User: What is the target, and where does the binder sit on it?

Reply: It is a RusA family crossover junction endodeoxyribonuclease from Pediococcus pentosaceus. The site comprises a strand near its C-terminus and neighbouring helices and loops, which a 70-residue minibinder meets mainly with its third strand and first helix. All structures here are computed, and each verdict on binding comes from assessing those models rather than from measurement.

User: These are the starting sequences.

Target: MANQVIKEQYSTEPLQGALHVQIKFYRSVQKSVSKVERRRRLSGVHRPTTKPDIDNLFKAVTDACTGIVWKDDNQIVSTKSDKFYSEDPRVEICVERL

Binder: QPPVDPLMVTLKGARQLLEVMAREMRGKSRGVFRTIFEDDGRRYILVAEAVLERIEAGRPRLNIIKYVAN

Each variant is compared with the reference, the best design so far. What does the binder mutation Thr10Tyr do?

Reply: It is predicted to bind about as well as the start, which remains the reference. In the first helix, Thr10 only grazes the target's Val91. The larger tyrosine rests against it, but the added contact brings no evident gain.

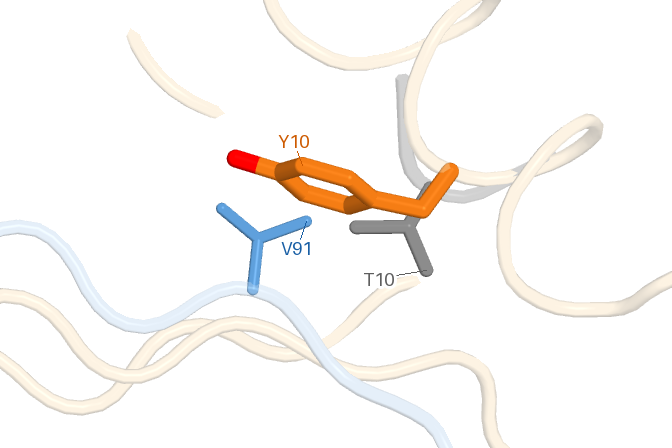
Thr10Tyr beside target Val91, with the old side chain gray, the new one orange and target residues blue. Here and below, any dashes link polar atoms that lie close in one sampled model; the text goes by what most predictions agree on, which may be fewer bonds.

User: And Leu62Gln?

Reply: This variant is predicted to bind far worse. Leu62, in the third strand, lies against the target's Tyr10 and forms a backbone hydrogen bond with Val95. With glutamine, the model finds no reliable placement for the binder, suggesting that this spot needs a nonpolar side chain.

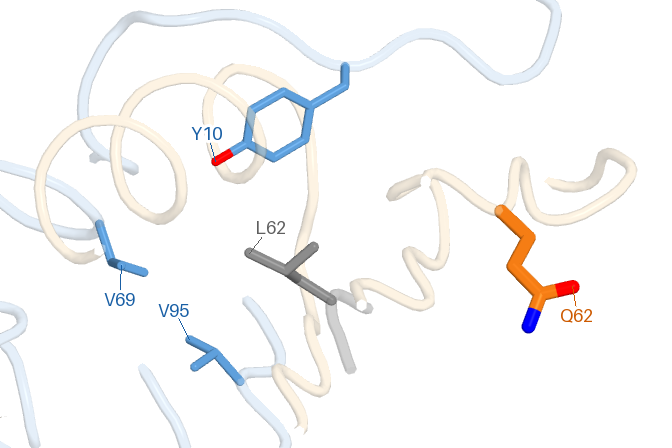
Leu62Gln laid onto the earlier pose, with target Tyr10, Val69 and Val95.

User: What about Pro60Glu?

Reply: It is predicted to bind better and becomes the reference. Pro60 only brushes the target's Val95, Glu96 and Arg97, whereas Glu60 forms a backbone hydrogen bond with Arg97. Proline has no backbone NH to donate, so replacing it probably lets the strand pairing extend.

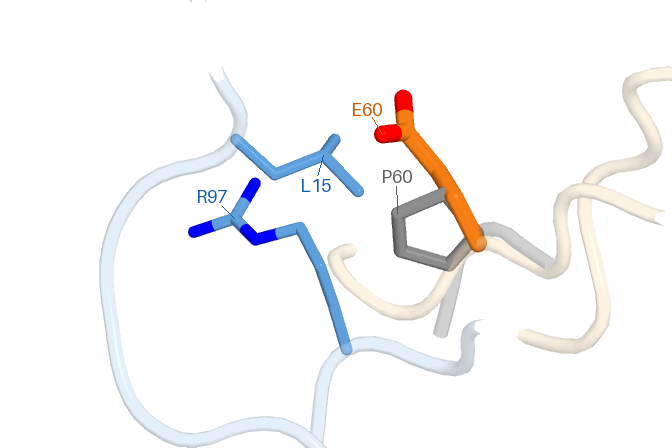
Pro60Glu with target Leu15 and Arg97.

User: How does Ile65Pro fare?

Reply: Predicted binding is far worse. Ile65 leans on the target's Arg90 and Glu92, and the proline variant has no dependable docked position. Proline likely distorts the strand just where the adjacent residues hydrogen-bond to the target.

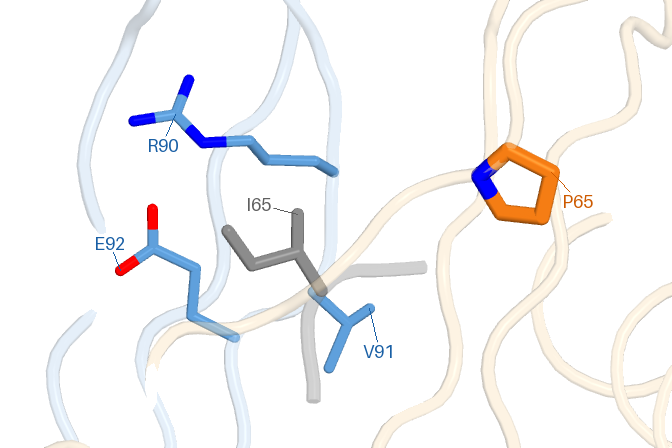
Ile65Pro laid onto the earlier pose, with target Arg90, Val91 and Glu92.

User: What happens with Ile64Asp?

Reply: The binder is predicted to bind far worse. Ile64 pairs through its backbone with the target's Ile93, but with aspartate no trustworthy complex emerges. A charge is probably costly in these nonpolar surroundings, and aspartate also suits strands poorly.

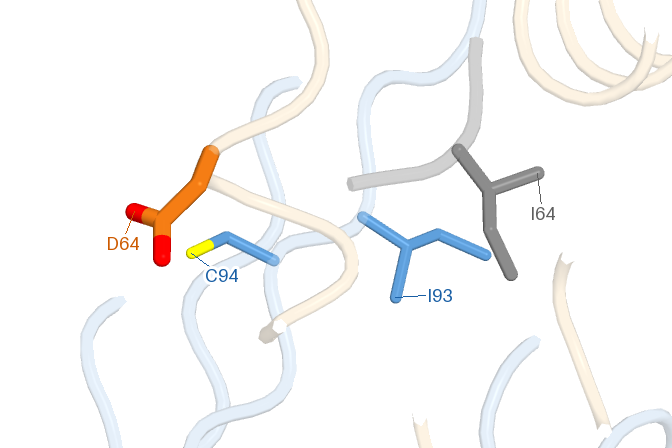
Ile64Asp laid onto the earlier pose, with target Ile93 and Cys94.

User: And Gly58Arg?

Reply: The prediction is for far worse binding. Neither residue keeps a steady hold on the target from this loop, yet the binder shifts. Its Leu7 leaves the target's Phe25, its Ile55 leaves Glu96, and its Arg15 loses a hydrogen bond to Asp63. The turn before the third strand may need backbone angles that glycine adopts most easily.

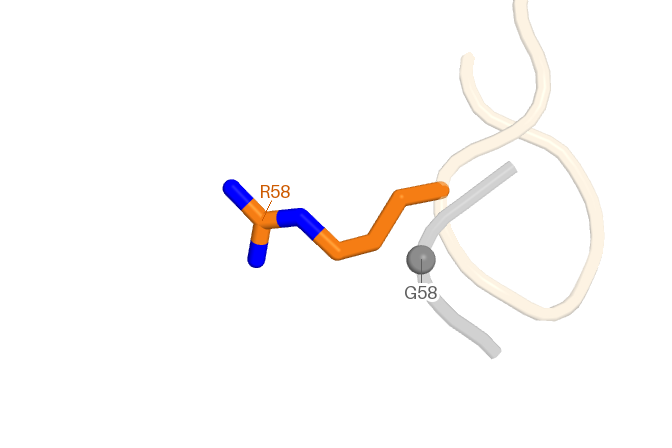
Gly58Arg, with the old binder laid onto the new pose and no target residue close enough to draw.

User: What does Ile64Thr do?

Reply: It is predicted to bind far worse. The reference has its backbone bond to the target's Ile93, while this variant cannot be placed with any certainty. Threonine is uncharged, branched like isoleucine and comfortable in strands, so lost hydrophobic bulk could explain both this result and the aspartate one.

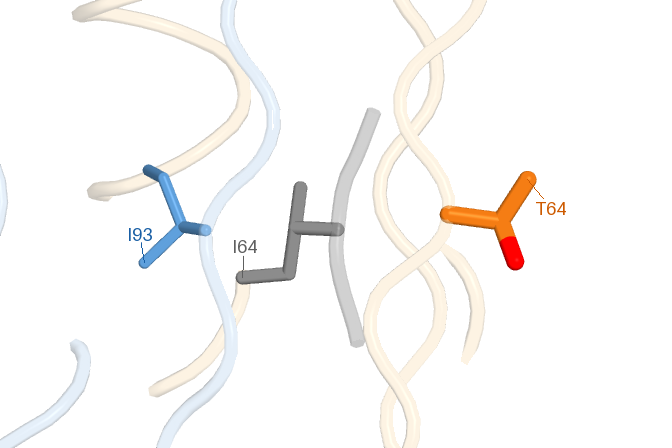
Ile64Thr laid onto the earlier pose, with target Ile93.

User: How about Arg61Trp?

Reply: Tryptophan here is predicted to bind worse. Arg61 lies against the target's Cys94, and Trp61 also reaches His20, Gln22 and Glu96. However, the binder's Ile55, Ile65 and Lys66 lose side-chain contacts with Glu96, Arg90 and Val91, respectively. The bulky ring may unsettle the strand, and it removes a positive charge near Glu96.

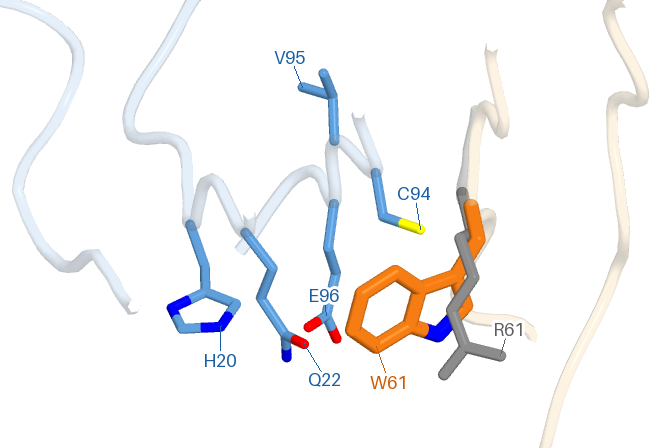
Arg61Trp with target His20, Gln22, Cys94, Val95 and Glu96.

User: What comes of Ala22Thr?

Reply: Predicted binding is essentially unchanged, so alanine stays. From the first helix, Ala22 skims the target's Tyr10, Thr12 and Ile68, while threonine settles against Tyr10 and Ile68. The binder also gains contacts with Glu8 and Leu98, including a salt bridge from its Arg54 to Glu8, without a net benefit.

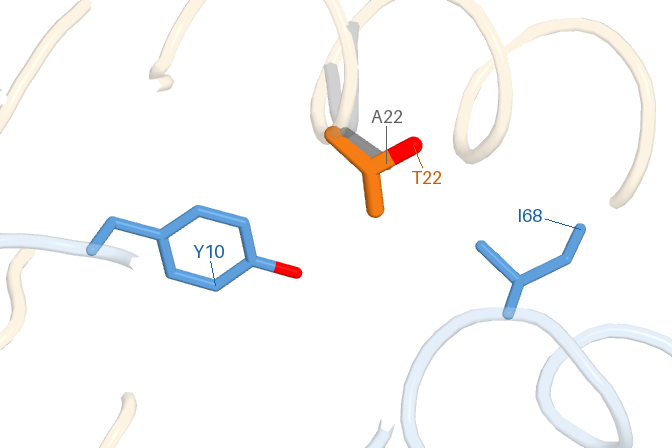
Ala22Thr with target Tyr10 and Ile68.

User: And Lys66Leu?

Reply: This variant is predicted to bind better, and it takes over as the reference, carrying Glu60 along. Both residues form a backbone hydrogen bond with the target's Val91. Lysine's side chain touches Val91 and Ile93, and leucine's only Ile93, so added contact is not the explanation. An uncharged side chain plausibly suits this hydrophobic patch better.

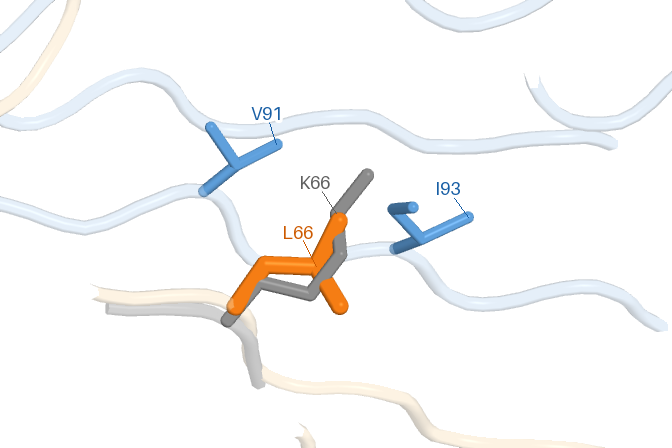
Lys66Leu with target Val91 and Ile93.

User: What does Ile65Lys do?

Reply: It is predicted to bind about equally well and is not kept. Lysine still lies along the target's Arg90, despite their like charges, but gives up isoleucine's contact with Glu92. Set beside the proline result, this suggests that backbone shape matters more here than side-chain identity.

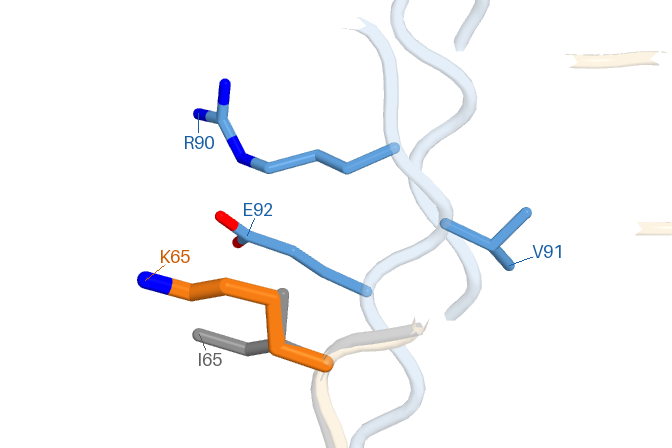
Ile65Lys with target Arg90, Val91 and Glu92.

User: And Ile64Leu?

Reply: Binding is predicted to be similar, leaving the reference as it is. Leucine keeps the backbone bond to the target's Ile93 and adds side-chain contact there, while the binder's Glu19 comes away from Ile68. Taken with aspartate and threonine, this points to a need for a sizeable nonpolar residue.

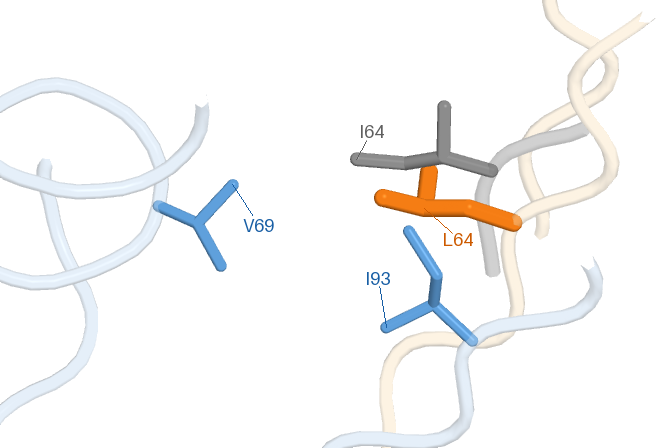
Ile64Leu with target Val69 and Ile93.

User: What about Arg15Glu?

Reply: There is little predicted change, and arginine is retained. From the first helix, Arg15 hydrogen-bonds to the backbone of the target's Asp63, Ala64 and Thr66 and rests on Ala64 and Ile68. Glutamate keeps only the contact with Ala64, so those bonds appear dispensable.

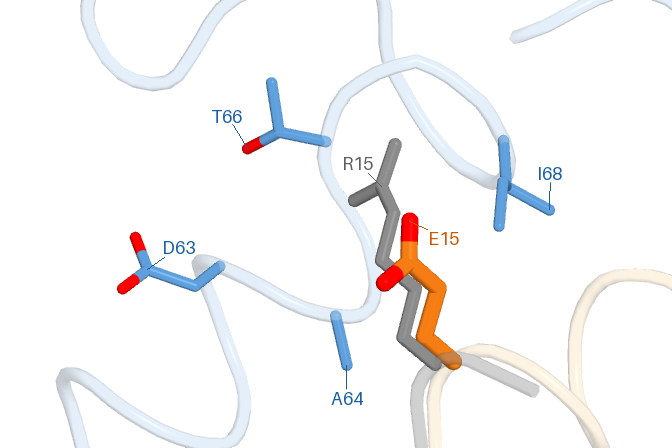
Arg15Glu with target Asp63, Ala64, Thr66 and Ile68.

User: How does Leu18Val compare?

Reply: It is predicted to bind on a par with the reference, which stands. Leu18, in the same helix, nestles against the target's Ala64, Cys65 and Ile68. The shorter valine reaches only Ile68, and the binder's Arg15 loses its bond to Ala64, apparently at little cost.

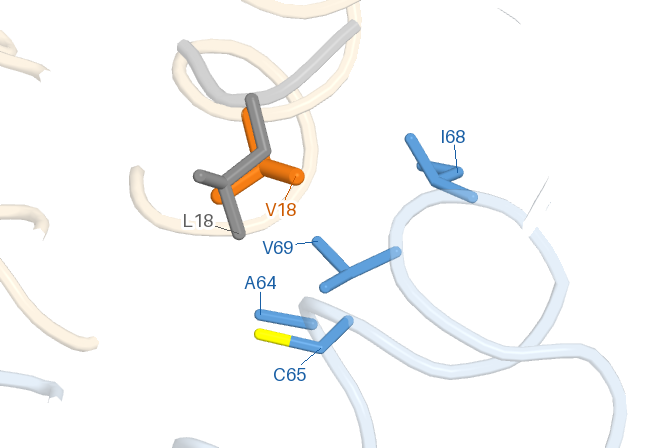
Leu18Val with target Ala64, Cys65, Ile68 and Val69.

User: And Leu18Tyr?

Reply: That variant is predicted to bind worse. Tyrosine keeps leucine's partners and also reaches the target's Ile93. The bond from the binder's Arg15 to Ala64 disappears, but it does so with valine too. A likelier cause is that the large ring and its hydroxyl fit poorly in this nonpolar space.

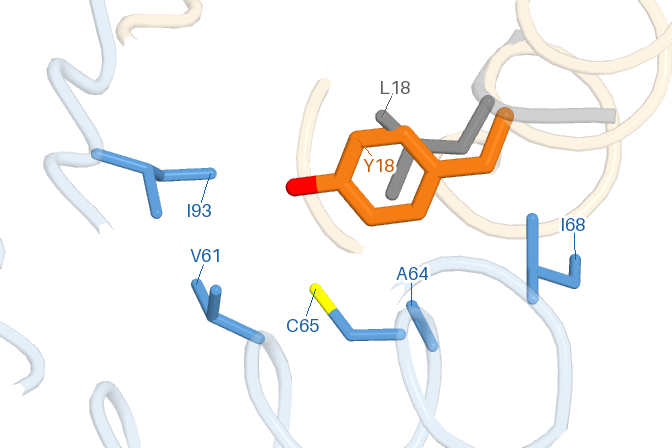
Leu18Tyr with target Val61, Ala64, Cys65, Ile68 and Ile93.

User: What happens with Asp5Asn?

Reply: Predicted binding holds steady, and the mutation is not adopted. Asp5, in the loop before the first helix, forms a salt bridge with the target's Arg27. Neutral asparagine makes no lasting contact, suggesting that this peripheral charge pair contributes little.

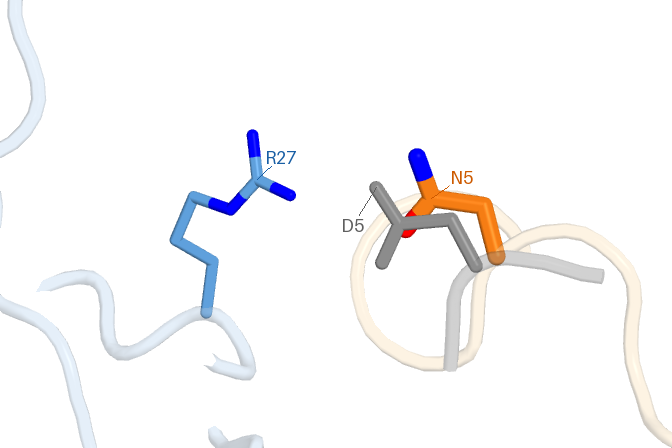
Asp5Asn with target Arg27.

User: What about Glu60Trp?

Reply: The two are predicted to bind comparably, so glutamate remains. In the current reference, Glu60 has both a backbone bond and a salt bridge to the target's Arg97. Tryptophan keeps the backbone bond and trades the bridge for contact with Leu15, Val95, Glu96 and Arg97, while the binder gains contacts at Glu8, Gln9 and Tyr10. The shared backbone bond may be what sets both residues apart from proline.

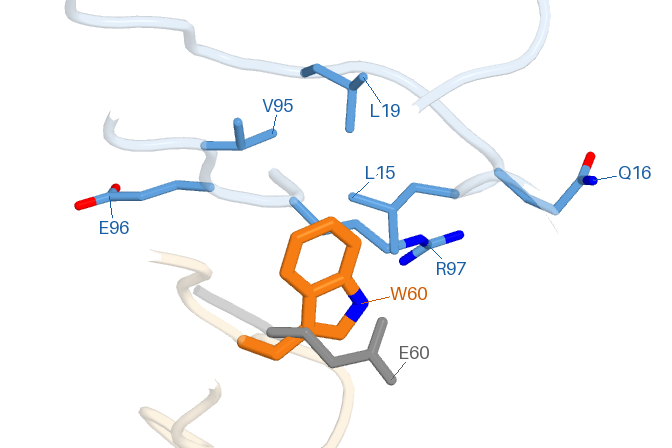
Glu60Trp with target Leu15, Gln16, Leu19, Val95, Glu96 and Arg97.

User: And Pro6Tyr?

Reply: It makes no appreciable difference to predicted binding and is left out. At the start of the first helix, either ring sits against the target's Pro89. The binder's Met25 picks up contact with Thr12, to no clear advantage.

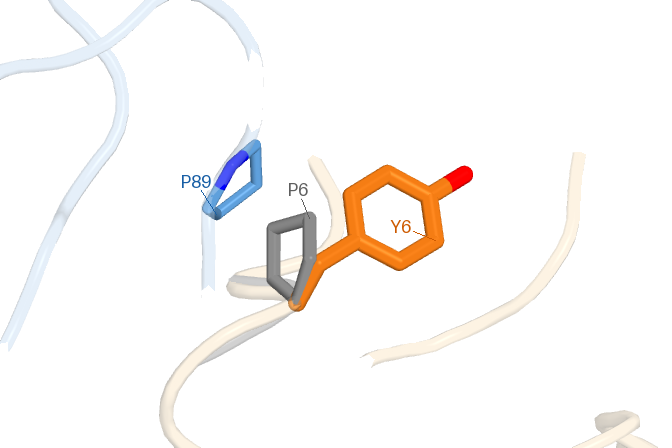
Pro6Tyr with target Pro89.

User: Which design is best overall?

Reply: The one carrying Pro60Glu and Lys66Leu. It is predicted to bind far better than the start, and its interface is modelled with confidence.

Final binder: QPPVDPLMVTLKGARQLLEVMAREMRGKSRGVFRTIFEDDGRRYILVAEAVLERIEAGRERLNIILYVAN

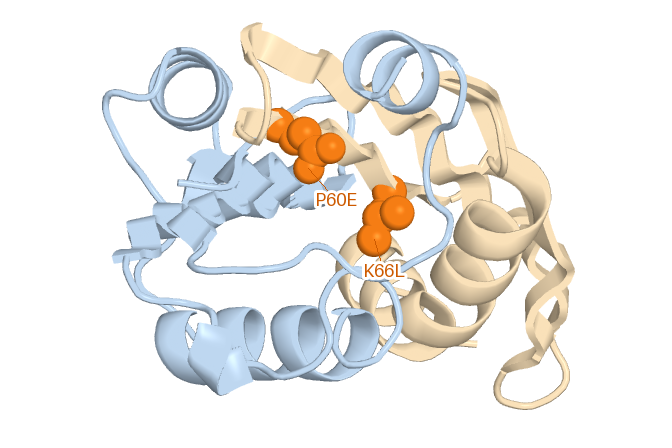
The whole final complex, with the target pale blue, the binder pale orange and the side chains that differ from the start as orange spheres.

User: What does this target want from a binder?

Reply: The predictions favor an undistorted strand whose positions 60, 62, 64 and 66 pair through the backbone with the target's Arg97, Val95, Ile93 and Val91. They favor glutamate or tryptophan over proline at binder position 60, leucine at 62, isoleucine or leucine at 64, and leucine over lysine at 66. Arginine suits 61, near the target's Glu96, and glycine suits the turn at 58.

On the binder's helix, a modest aliphatic side chain at 18 is favored against the target's Ile68. Positions 5, 6, 10, 15 and 22 tolerate the substitutions tried, without gain.

The models argue against proline at 60 or 65, polar residues at 62 or 64, arginine at 58, and bulky aromatics at 18 or 61.